A proline in a loop between a helix and a strand lies at the center of this site on the acetolactate synthase 2 small subunit from Sedimenticola. The binder set against it was a nanobody. Every structure and outcome described here was computed, and none was measured.

Target sequence: MIYSLHIQARSNPAMLEKILQTSRVRGFTIRSMDVKNSTATQQLKIHLTVESNRPQEQLVTQLNKLPGIDKLTALHAVEEAAPLQKQHSHAISMMYPM

Starting nanobody: QVQLQESGGGLVQAGGSLRLSCTTSGFTSSYEEMSWFRQAPGEEREFVGAIGVRSGSTDYADSVKGRFTISRDNAKNTFYLQMNSLKTEDTAVYYCARVSLDPSGTYIKVWGQGTQVTVSS

Modelled complex:
């Protein structure tokens, strides 16, 4: 199962490290992580994509032990329709229309 | 709105015991977790322990394992932290927290006001 998490956390030098460590130690493989620092609120907005055979709630429970996480939105797990595939063939087609 | 009320804090000698209580409103979502955190002066708030409301599963910080126990009173929407073999390093403000899943798929943490625990040597 692939899970998508949107995390709103305090801007803290160790926050990203703690999120990644918690995910890895609990058996959630990191697929991607996008981080934006919101200067208006001094918060991190994090889009974390993880893969695991474990229920999403196990990761959420562990992340909730981090007091600096204010909100966590878990998008519904999406059944993977296809494995990762080469994208450069499609991108080349888009570059040479006609 | 979810509200949390802690009670039971106070002064206790090292080696002693104390029981904290946290009373909350009814549980309405598929995910509900009750937890305890603590914060000593000048330090970051740290996790102490948690219980999944529906699963009953507990988890504890290493520093309190074997000394602290979380339990629930089924009739009262009340959660307890039983603290035994207290040490001076356990002195802190203790906070109850609740994490609930709202209809939009967001896990939201709500904090209580805190109760002071002081362990004297």
């Amino acid at each position: 199962m692939i899970y998508s998490l949107h995390i709103q956390a305090r801007s803290n030098p160790a926050m990203l490290e703690k999120i990644l460590q918690t995910s890895r130690v609990r058996g959630f493989t990191i697929r991607s992580m996008d981080v934006k620092n919101s200067t208006a609120t001094q918060q991190l907005k994090i889009h974390l994509t993880v893969e695991s055979n474990r229920p999403q709630e196990q990761l959420v429970t562990q992340l909730n032990k981090l007091p600096g996480i204010d909100k966590l939105t878990a998008l519904h797990a999406v059944e993977e329709a296809a494995p990762l595939q080469k994208q450069h063939s499609h991108a080349i087609s888009m570059m040479y229309p006609m | 709105q979810v509200q949390l009320q802690e009670s039971g804090g106070g002064l206790v000698q090292a080696g002693g015991s104390l029981r904290l209580s946290c009373t909350t409103s009814g549980f309405t979502s598929s995910y509900e977790e009750m937890s305890w955190f603590r914060q000593a002066p000048g330090e970051e708030r740290e996790f102490v322990g948690a219980i999944g409301v529906r699963s009953g599963s507990t988890d504890y910080a290493d520093s309190v394992k074997g000394r602290f126990t979380i339990s629930r009173d089924n009739a009262k929407n009340t959660f307890y932290l039983q603290m035994n073999s207290l040490k001076t390093e356990d002195t802190a403000v203790y906070y109850c927290a609740r994490v609930s899943l709202d209809p939009s798929g967001t896990y939201i943490k709500v904090w209580g006001q805190g109760t002071q625990v002081t362990v004297s040597s």

In the starting model, the nanobody's framework residues Phe37, Arg45 and Trp111 gathered around target Pro67. Its Phe37 and Phe47 lay against target Lys65, which formed a salt bridge with Asp59 of CDR2. CDR3 ran alongside the target's strand and reached the end of the helix, while Tyr31 of CDR1 hydrogen-bonded to target Thr61. Each mutant was made by swapping nanobody residues in the best design so far.

## Mutant 1: Lys109

The first swap was lysine 109 to isoleucine, in CDR3. The lysine rested against target Asn64 and hydrogen-bonded to the target backbone at Asn64 and Leu66. The change was predicted to impair binding severely. No reliable pose emerged, probably because isoleucine has no side-chain donor for backbone carbonyls.

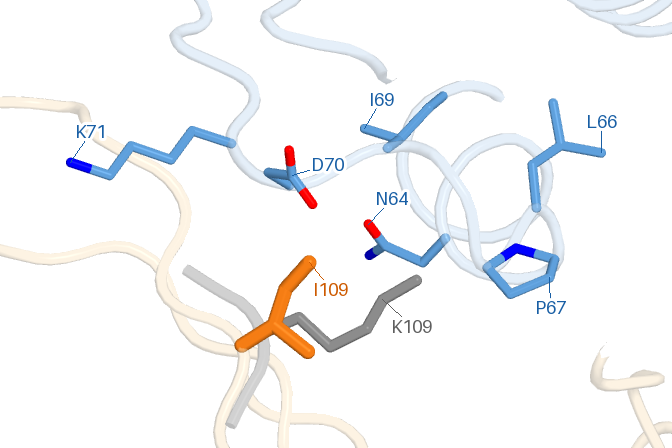
Lysine 109 to isoleucine, overlaid on the earlier pose, with the old side chain gray, the new one orange, and target Asn64, Leu66, Pro67, Ile69, Asp70 and Lys71 blue. Only one of the repeated predictions is pictured each time, with dashes for its possible hydrogen bonds; the discussion ignores those that don't recur across predictions.

## Mutant 2: Asp59

Aspartate 59 to arginine reversed the charge of the CDR2 residue paired with target Lys65. The calculation strongly disfavored it. The nanobody could not be placed with confidence, and repulsion between two positive side chains is the likely cause.

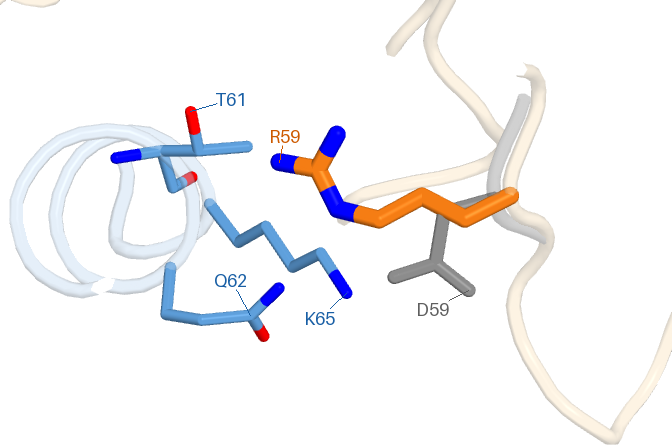
Aspartate 59 to arginine, overlaid on the earlier pose, with target Thr61, Gln62 and Lys65.

## Mutant 3: Lys109

Lysine 109 to serine put a small polar residue in place of the one bonded to the target backbone at Asn64 and Leu66. This was predicted to be highly deleterious. The pose was uncertain. Serine can donate a hydrogen bond, but it is uncharged and presumably too short to reach.

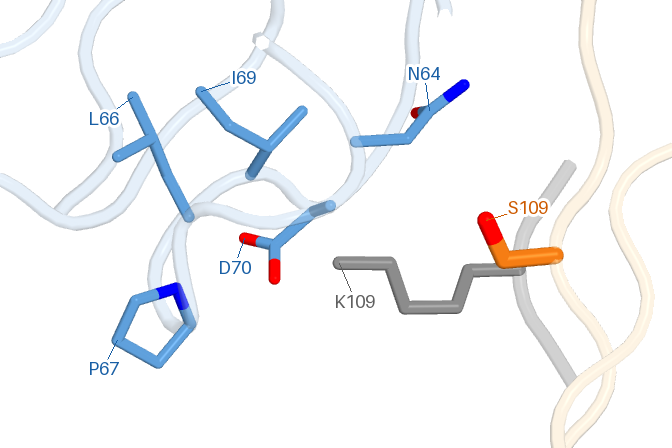
Lysine 109 to serine, with target Asn64, Leu66, Pro67, Ile69 and Asp70.

## Mutant 4: Val99

Valine 99 to threonine altered a CDR3 residue that leaned on target Asn64. The swap was predicted to destabilize the complex. Thr99 only grazed that asparagine. Since the two side chains are nearly the same shape, trading a methyl for a hydroxyl probably cost useful nonpolar contact.

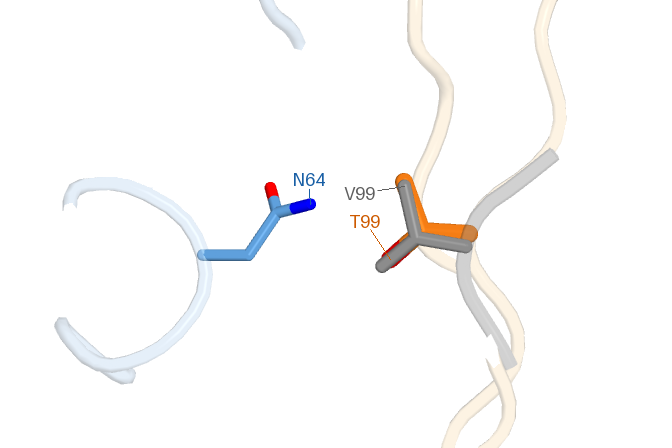
Valine 99 to threonine, with target Asn64.

## Mutant 5: Tyr107

Next came tyrosine 107 to aspartate, in CDR3. The tyrosine lay over target Val60 and Leu72, and its main chain bonded to that of Leu72. Binding was predicted to be greatly impaired. The model found no dependable arrangement, plausibly because a short, charged side chain is a poor cover for hydrophobic residues.

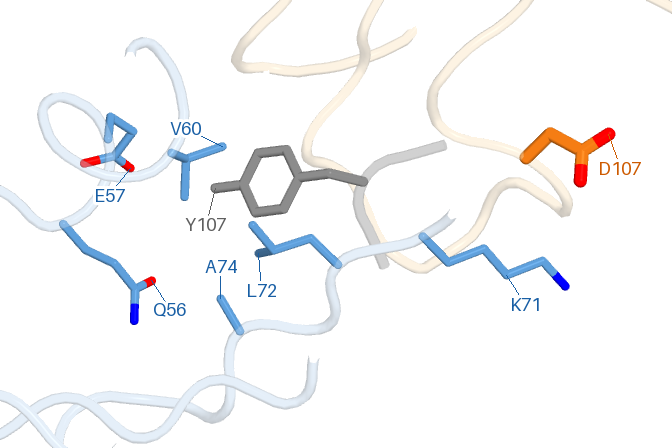
Tyrosine 107 to aspartate, overlaid on the earlier pose, with target residues including Glu57, Val60 and Leu72.

## Mutant 6: Asp59

Aspartate 59 to tyrosine offered target Lys65 an aromatic ring in place of its salt-bridge partner. The mutant was heavily disfavored by the calculation. Its pose was unresolved, and either the lost charge or the added bulk could have been responsible.

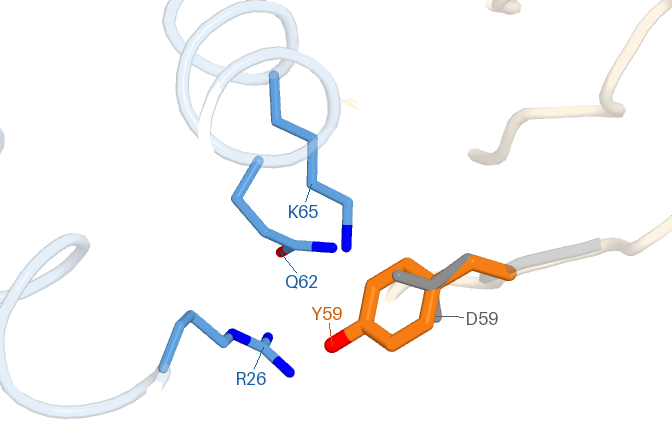
Aspartate 59 to tyrosine, overlaid on the earlier pose, with target Arg26, Gln62 and Lys65.

## Mutant 7: Glu33, Ser100 and Gly105

This mutant combined glutamate 33 to leucine, serine 100 to threonine and glycine 105 to tyrosine. Glu33, in CDR1, brushed target Thr61 and Asn64. In CDR3, Ser100 had no consistent partner, and Gly105 shared a main-chain hydrogen bond with target Ala74. The set was predicted to be about neutral, so the starting design stayed in place.

The pose shifted, with Leu33 settling against target Asn64 and Thr100 still unengaged. Tyr105 kept the main-chain bond, which needs no particular side chain.

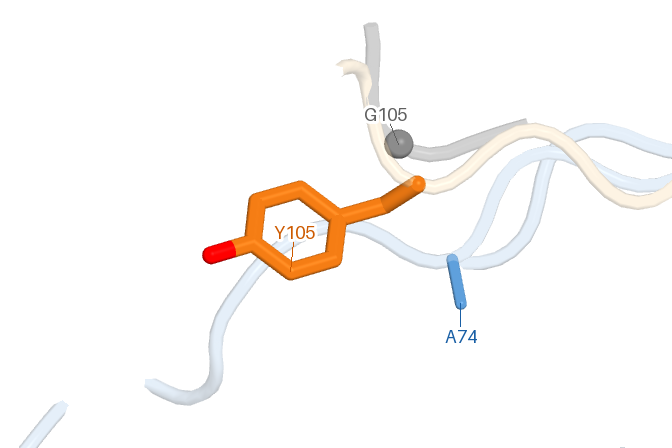
Glycine 105 to tyrosine, with target Ala74.

## Mutant 8: Ile108

Isoleucine 108 to glutamate changed a CDR3 residue with no lasting target contact. It was predicted to improve binding, and this became the best design so far. Glu108 lay against target Lys71. Their opposite charges may have helped, although no salt bridge was seen.

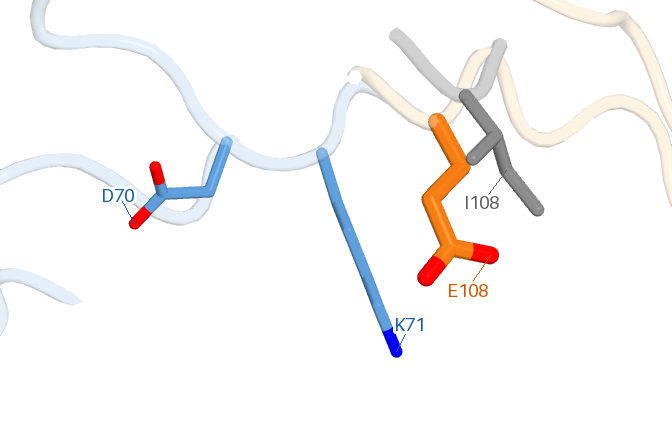
Isoleucine 108 to glutamate, with target Asp70 and Lys71.

## Mutant 9: Gly105, Tyr107 and Lys109

Glycine 105 to aspartate, tyrosine 107 to leucine and lysine 109 to leucine came together. Gly105 bonded to target Ala74, and Tyr107 covered target Val60 and Leu72. By now Lys109 reached the target backbone at Asn64, Leu66 and Ile69, while its main chain paired with target Asp70.

The combination was predicted to destabilize the complex severely, and no trustworthy pose remained. Losing the ring and the amine probably mattered, but the effects cannot be separated here.

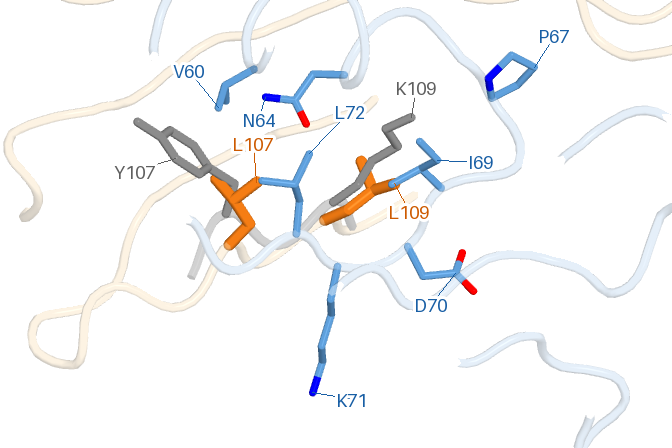
Tyrosine 107 to leucine and lysine 109 to leucine, overlaid on the earlier pose, with target residues including Val60, Asn64, Ile69 and Leu72.

## Mutant 10: Lys109

Lysine 109 to methionine kept a long, flexible chain where the lysine met the backbone of target Asn64, Leu66 and Ile69. The calculation disfavored it by a wide margin and gave no clear placement. Methionine approximates lysine's shape, so the charged, hydrogen-bonding tip appears to be what this loop requires.

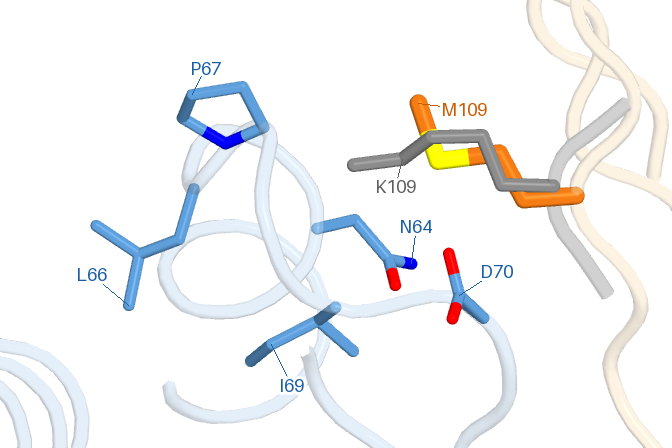
Lysine 109 to methionine, overlaid on the earlier pose, with target Asn64, Leu66, Pro67, Ile69 and Asp70.

## Mutant 11: Asp59

Aspartate 59 to histidine replaced the carboxylate bridged to target Lys65. The swap was predicted to be deleterious. His59 still touched the lysine and hydrogen-bonded to it, which may explain why the penalty was smaller than with arginine or tyrosine. A largely neutral ring would nevertheless lack aspartate's charge attraction.

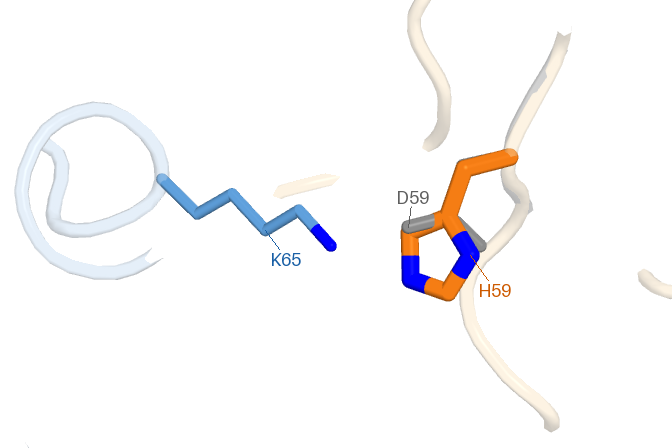
Aspartate 59 to histidine, with target Lys65.

## Mutant 12: Val99

Valine 99 to isoleucine added one carbon to the side chain resting on target Asn64. The calculation favored it, and it was carried forward with Glu108. Ile99 kept the contact, although nanobody Tyr107 no longer packed against target Leu72. The larger side chain may have filled the space better while preserving valine's branch at the β-carbon.

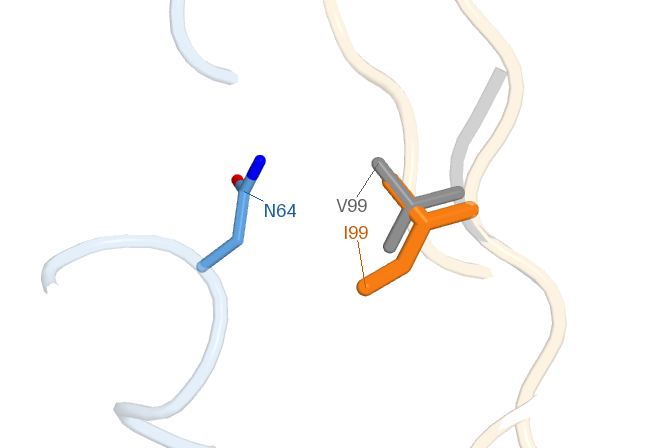
Valine 99 to isoleucine, with target Asn64.

## Mutant 13: Ser30, Tyr31 and Glu33

CDR1 received serine 30 to aspartate, tyrosine 31 to alanine and glutamate 33 to threonine. At this stage none of the old residues, even Tyr31, touched the target consistently. Together the swaps were predicted to be beneficial, and all three joined the best design so far.

The new residues made no persistent contacts either, though nanobody Tyr107 regained its packing on target Leu72. The effect may have been indirect, since the contacts neither explain it nor single out one swap.

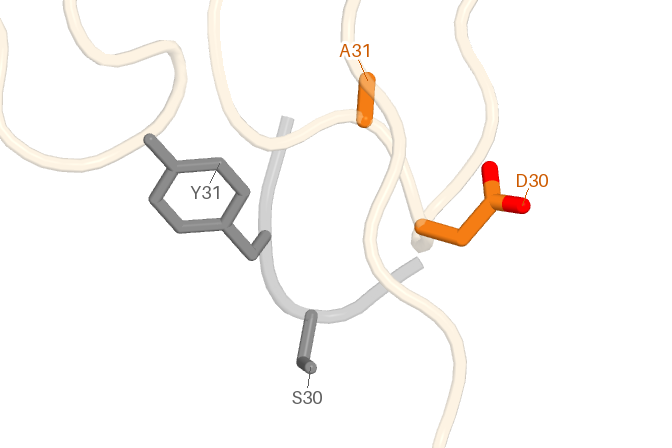
Serine 30 to aspartate and tyrosine 31 to alanine, with the old nanobody overlaid on the new pose and no target residue near enough to draw.

## Mutant 14: Asp59, Gly105 and Tyr107

The swaps were aspartate 59 to glutamine, glycine 105 to serine and tyrosine 107 to histidine. The old residues supplied, respectively, the salt bridge to target Lys65, the main-chain bond to target Ala74 and the cover over target Val60 and Leu72. A large impairment of binding was predicted.

Ser105 and His107 preserved their predecessors' contacts, and nanobody Thr106 gained packing against target Thr73. Gln59 held the lysine by a hydrogen bond alone. The lost salt bridge is a reasonable suspect, but the smaller, more polar ring or the loss of glycine could also have contributed.

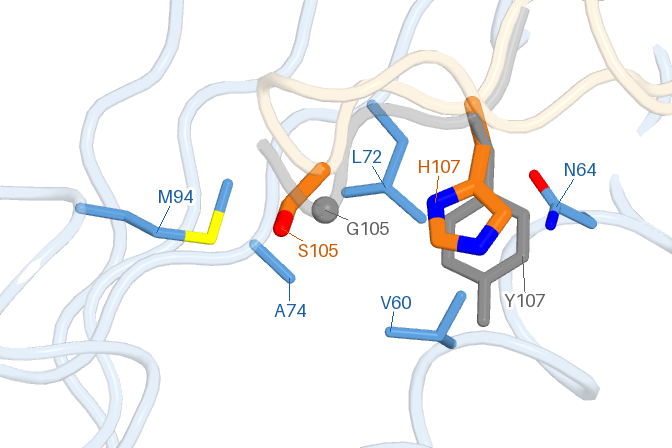
Tyrosine 107 to histidine and glycine 105 to serine, with the old nanobody overlaid on the new pose, near target Val60, Asn64, Leu72, Ala74 and Met94.

## Mutant 15: Arg54

Arginine 54 to glycine removed a CDR2 side chain that had no regular partner on the target. It was predicted to leave binding essentially unchanged and was not kept. Gly54 found no partner either, as expected for a position outside the interface.

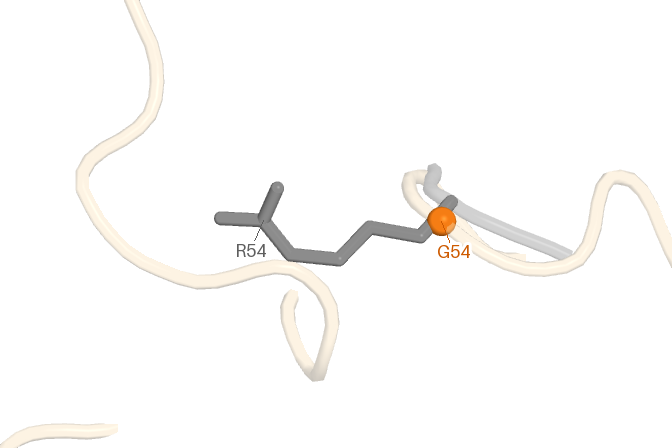
Arginine 54 to glycine, with no target residue near enough to draw.

## Mutant 16: Tyr107

Tyrosine 107 to leucine, now on its own, substituted an aliphatic side chain for the ring over target Val60 and Leu72. The complex was predicted to be markedly destabilized.

The nanobody moved. Leu107 kept its main-chain bond to target Leu72 but leaned on target Ile92 instead. Nanobody Ser57 met target Met98, and nanobody Gly105 lost its bond to target Ala74. Hydrophobicity alone apparently could not replace the broad ring.

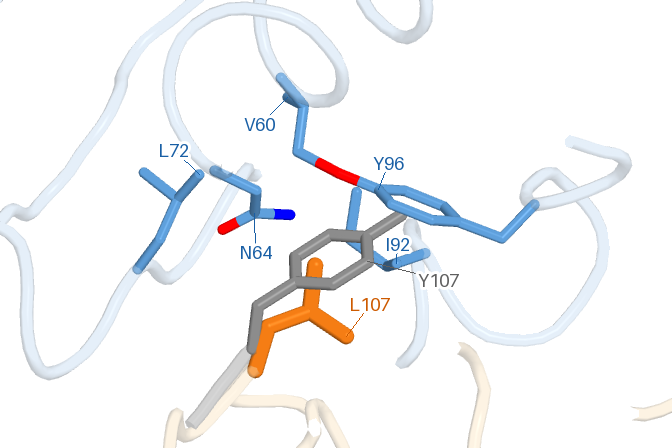
Tyrosine 107 to leucine, with the old nanobody overlaid on the new pose, near target Val60, Asn64, Leu72, Ile92 and Tyr96.

## Mutant 17: Ile99

Isoleucine 99 to leucine moved the branch point of the side chain touching target Asn64. This was predicted to be strongly deleterious.

Leu99 kept that contact, but in a shifted pose. Nanobody Ser35 and Lys109 gained hydrogen bonds to target Asn64, and Tyr107 reached target Ala74. Meanwhile Thr106 lost its bond to target Thr73, Glu108 left target Lys71, and Lys109 released the backbone of target Ile69. Taken with valine and threonine, this suggests that position 99 needs both nonpolar character and β-branching.

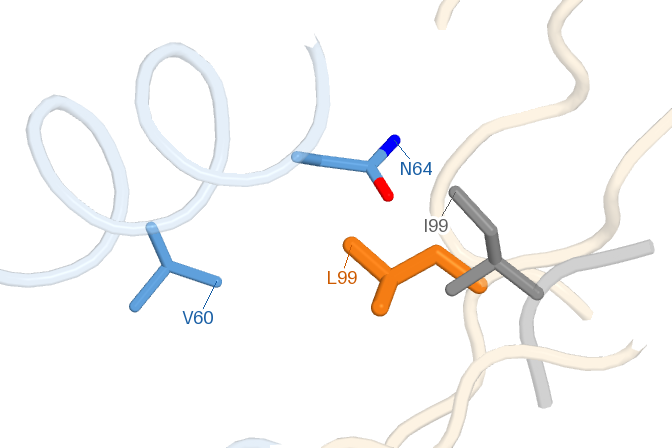
Isoleucine 99 to leucine, with target Val60 and Asn64.

## Mutant 18: Ser104, Gly105 and Thr106

Serine 104 to asparagine, glycine 105 to alanine and threonine 106 to proline changed consecutive CDR3 residues. Ser104 skimmed target Thr73, Thr106 hydrogen-bonded to it, and Gly105 paired with the backbone of target Ala74. The calculation sharply disfavored the mutant and yielded no convincing pose. Proline removes a hydroxyl and constrains the main chain, so it may have disrupted the strand pairing, though it was not tested alone.

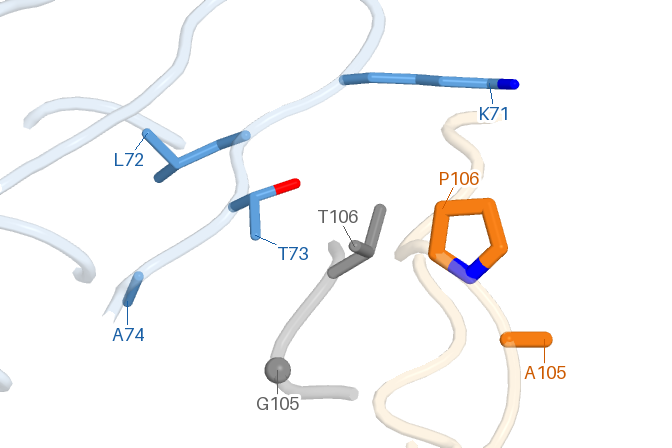
Threonine 106 to proline and glycine 105 to alanine, overlaid on the earlier pose, with target Lys71, Leu72, Thr73 and Ala74.

## Mutant 19: Tyr107

Tyrosine 107 to valine shortened the side chain lying across target Val60 and Leu72. It was predicted to impair binding greatly. The nanobody's position was poorly defined. Valine suits a strand, but it was probably too small to span this patch.

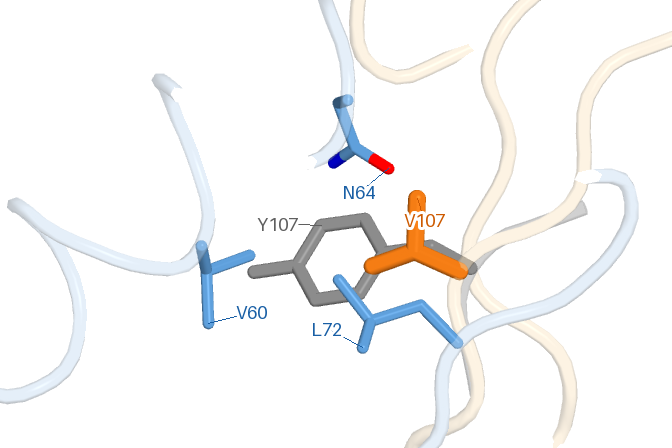
Tyrosine 107 to valine, overlaid on the earlier pose, with target Val60, Asn64 and Leu72.

## The final design

The overall best was mutant 13: QVQLQESGGGLVQAGGSLRLSCTTSGFTSDAETMSWFRQAPGEEREFVGAIGVRSGSTDYADSVKGRFTISRDNAKNTFYLQMNSLKTEDTAVYYCARISLDPSGTYEKVWGQGTQVTVSS

It carried serine 30 to aspartate, tyrosine 31 to alanine, glutamate 33 to threonine, valine 99 to isoleucine and isoleucine 108 to glutamate. The calculation favored it greatly over the start. Its confidently modelled interface also included a salt bridge from framework Glu44 to target Lys18.

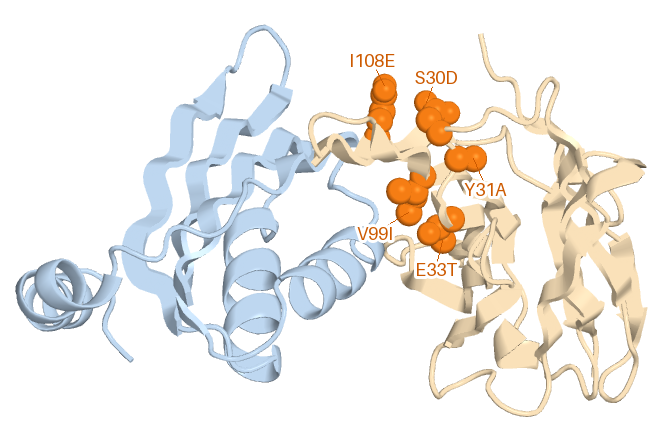
The whole final complex, with the target pale blue, the nanobody pale orange, and side chains that differ from the start as orange spheres.

## What this target wants

The predictions favor a CDR3 that pairs, main chain to main chain, with target Asp70, Leu72 and Ala74. Along it, they favor a lysine at 109 to donate hydrogen bonds to the target backbone at Asn64, Leu66 and Ile69, and a tyrosine at 107 to cover target Val60 and Leu72. Binder position 99 did best with a nonpolar, β-branched residue, preferably isoleucine, against target Asn64.

Acidic residues are favored opposite the target's lysines, with Asp59 facing Lys65 and Glu108 beside Lys71. Framework Phe37, Arg45, Phe47 and Trp111 enclosed target Lys65 and Pro67 in both the starting and final models, but like Glu44 they were never varied. The CDR1 swaps are supported only as a group.

The predictions argue against removing the amine at binder position 109, neutralizing or reversing the charge at 59, putting an aliphatic or acidic residue at 107, or using threonine or leucine at 99. More tentatively, they also disfavor proline where CDR3 pairs with the target's strand.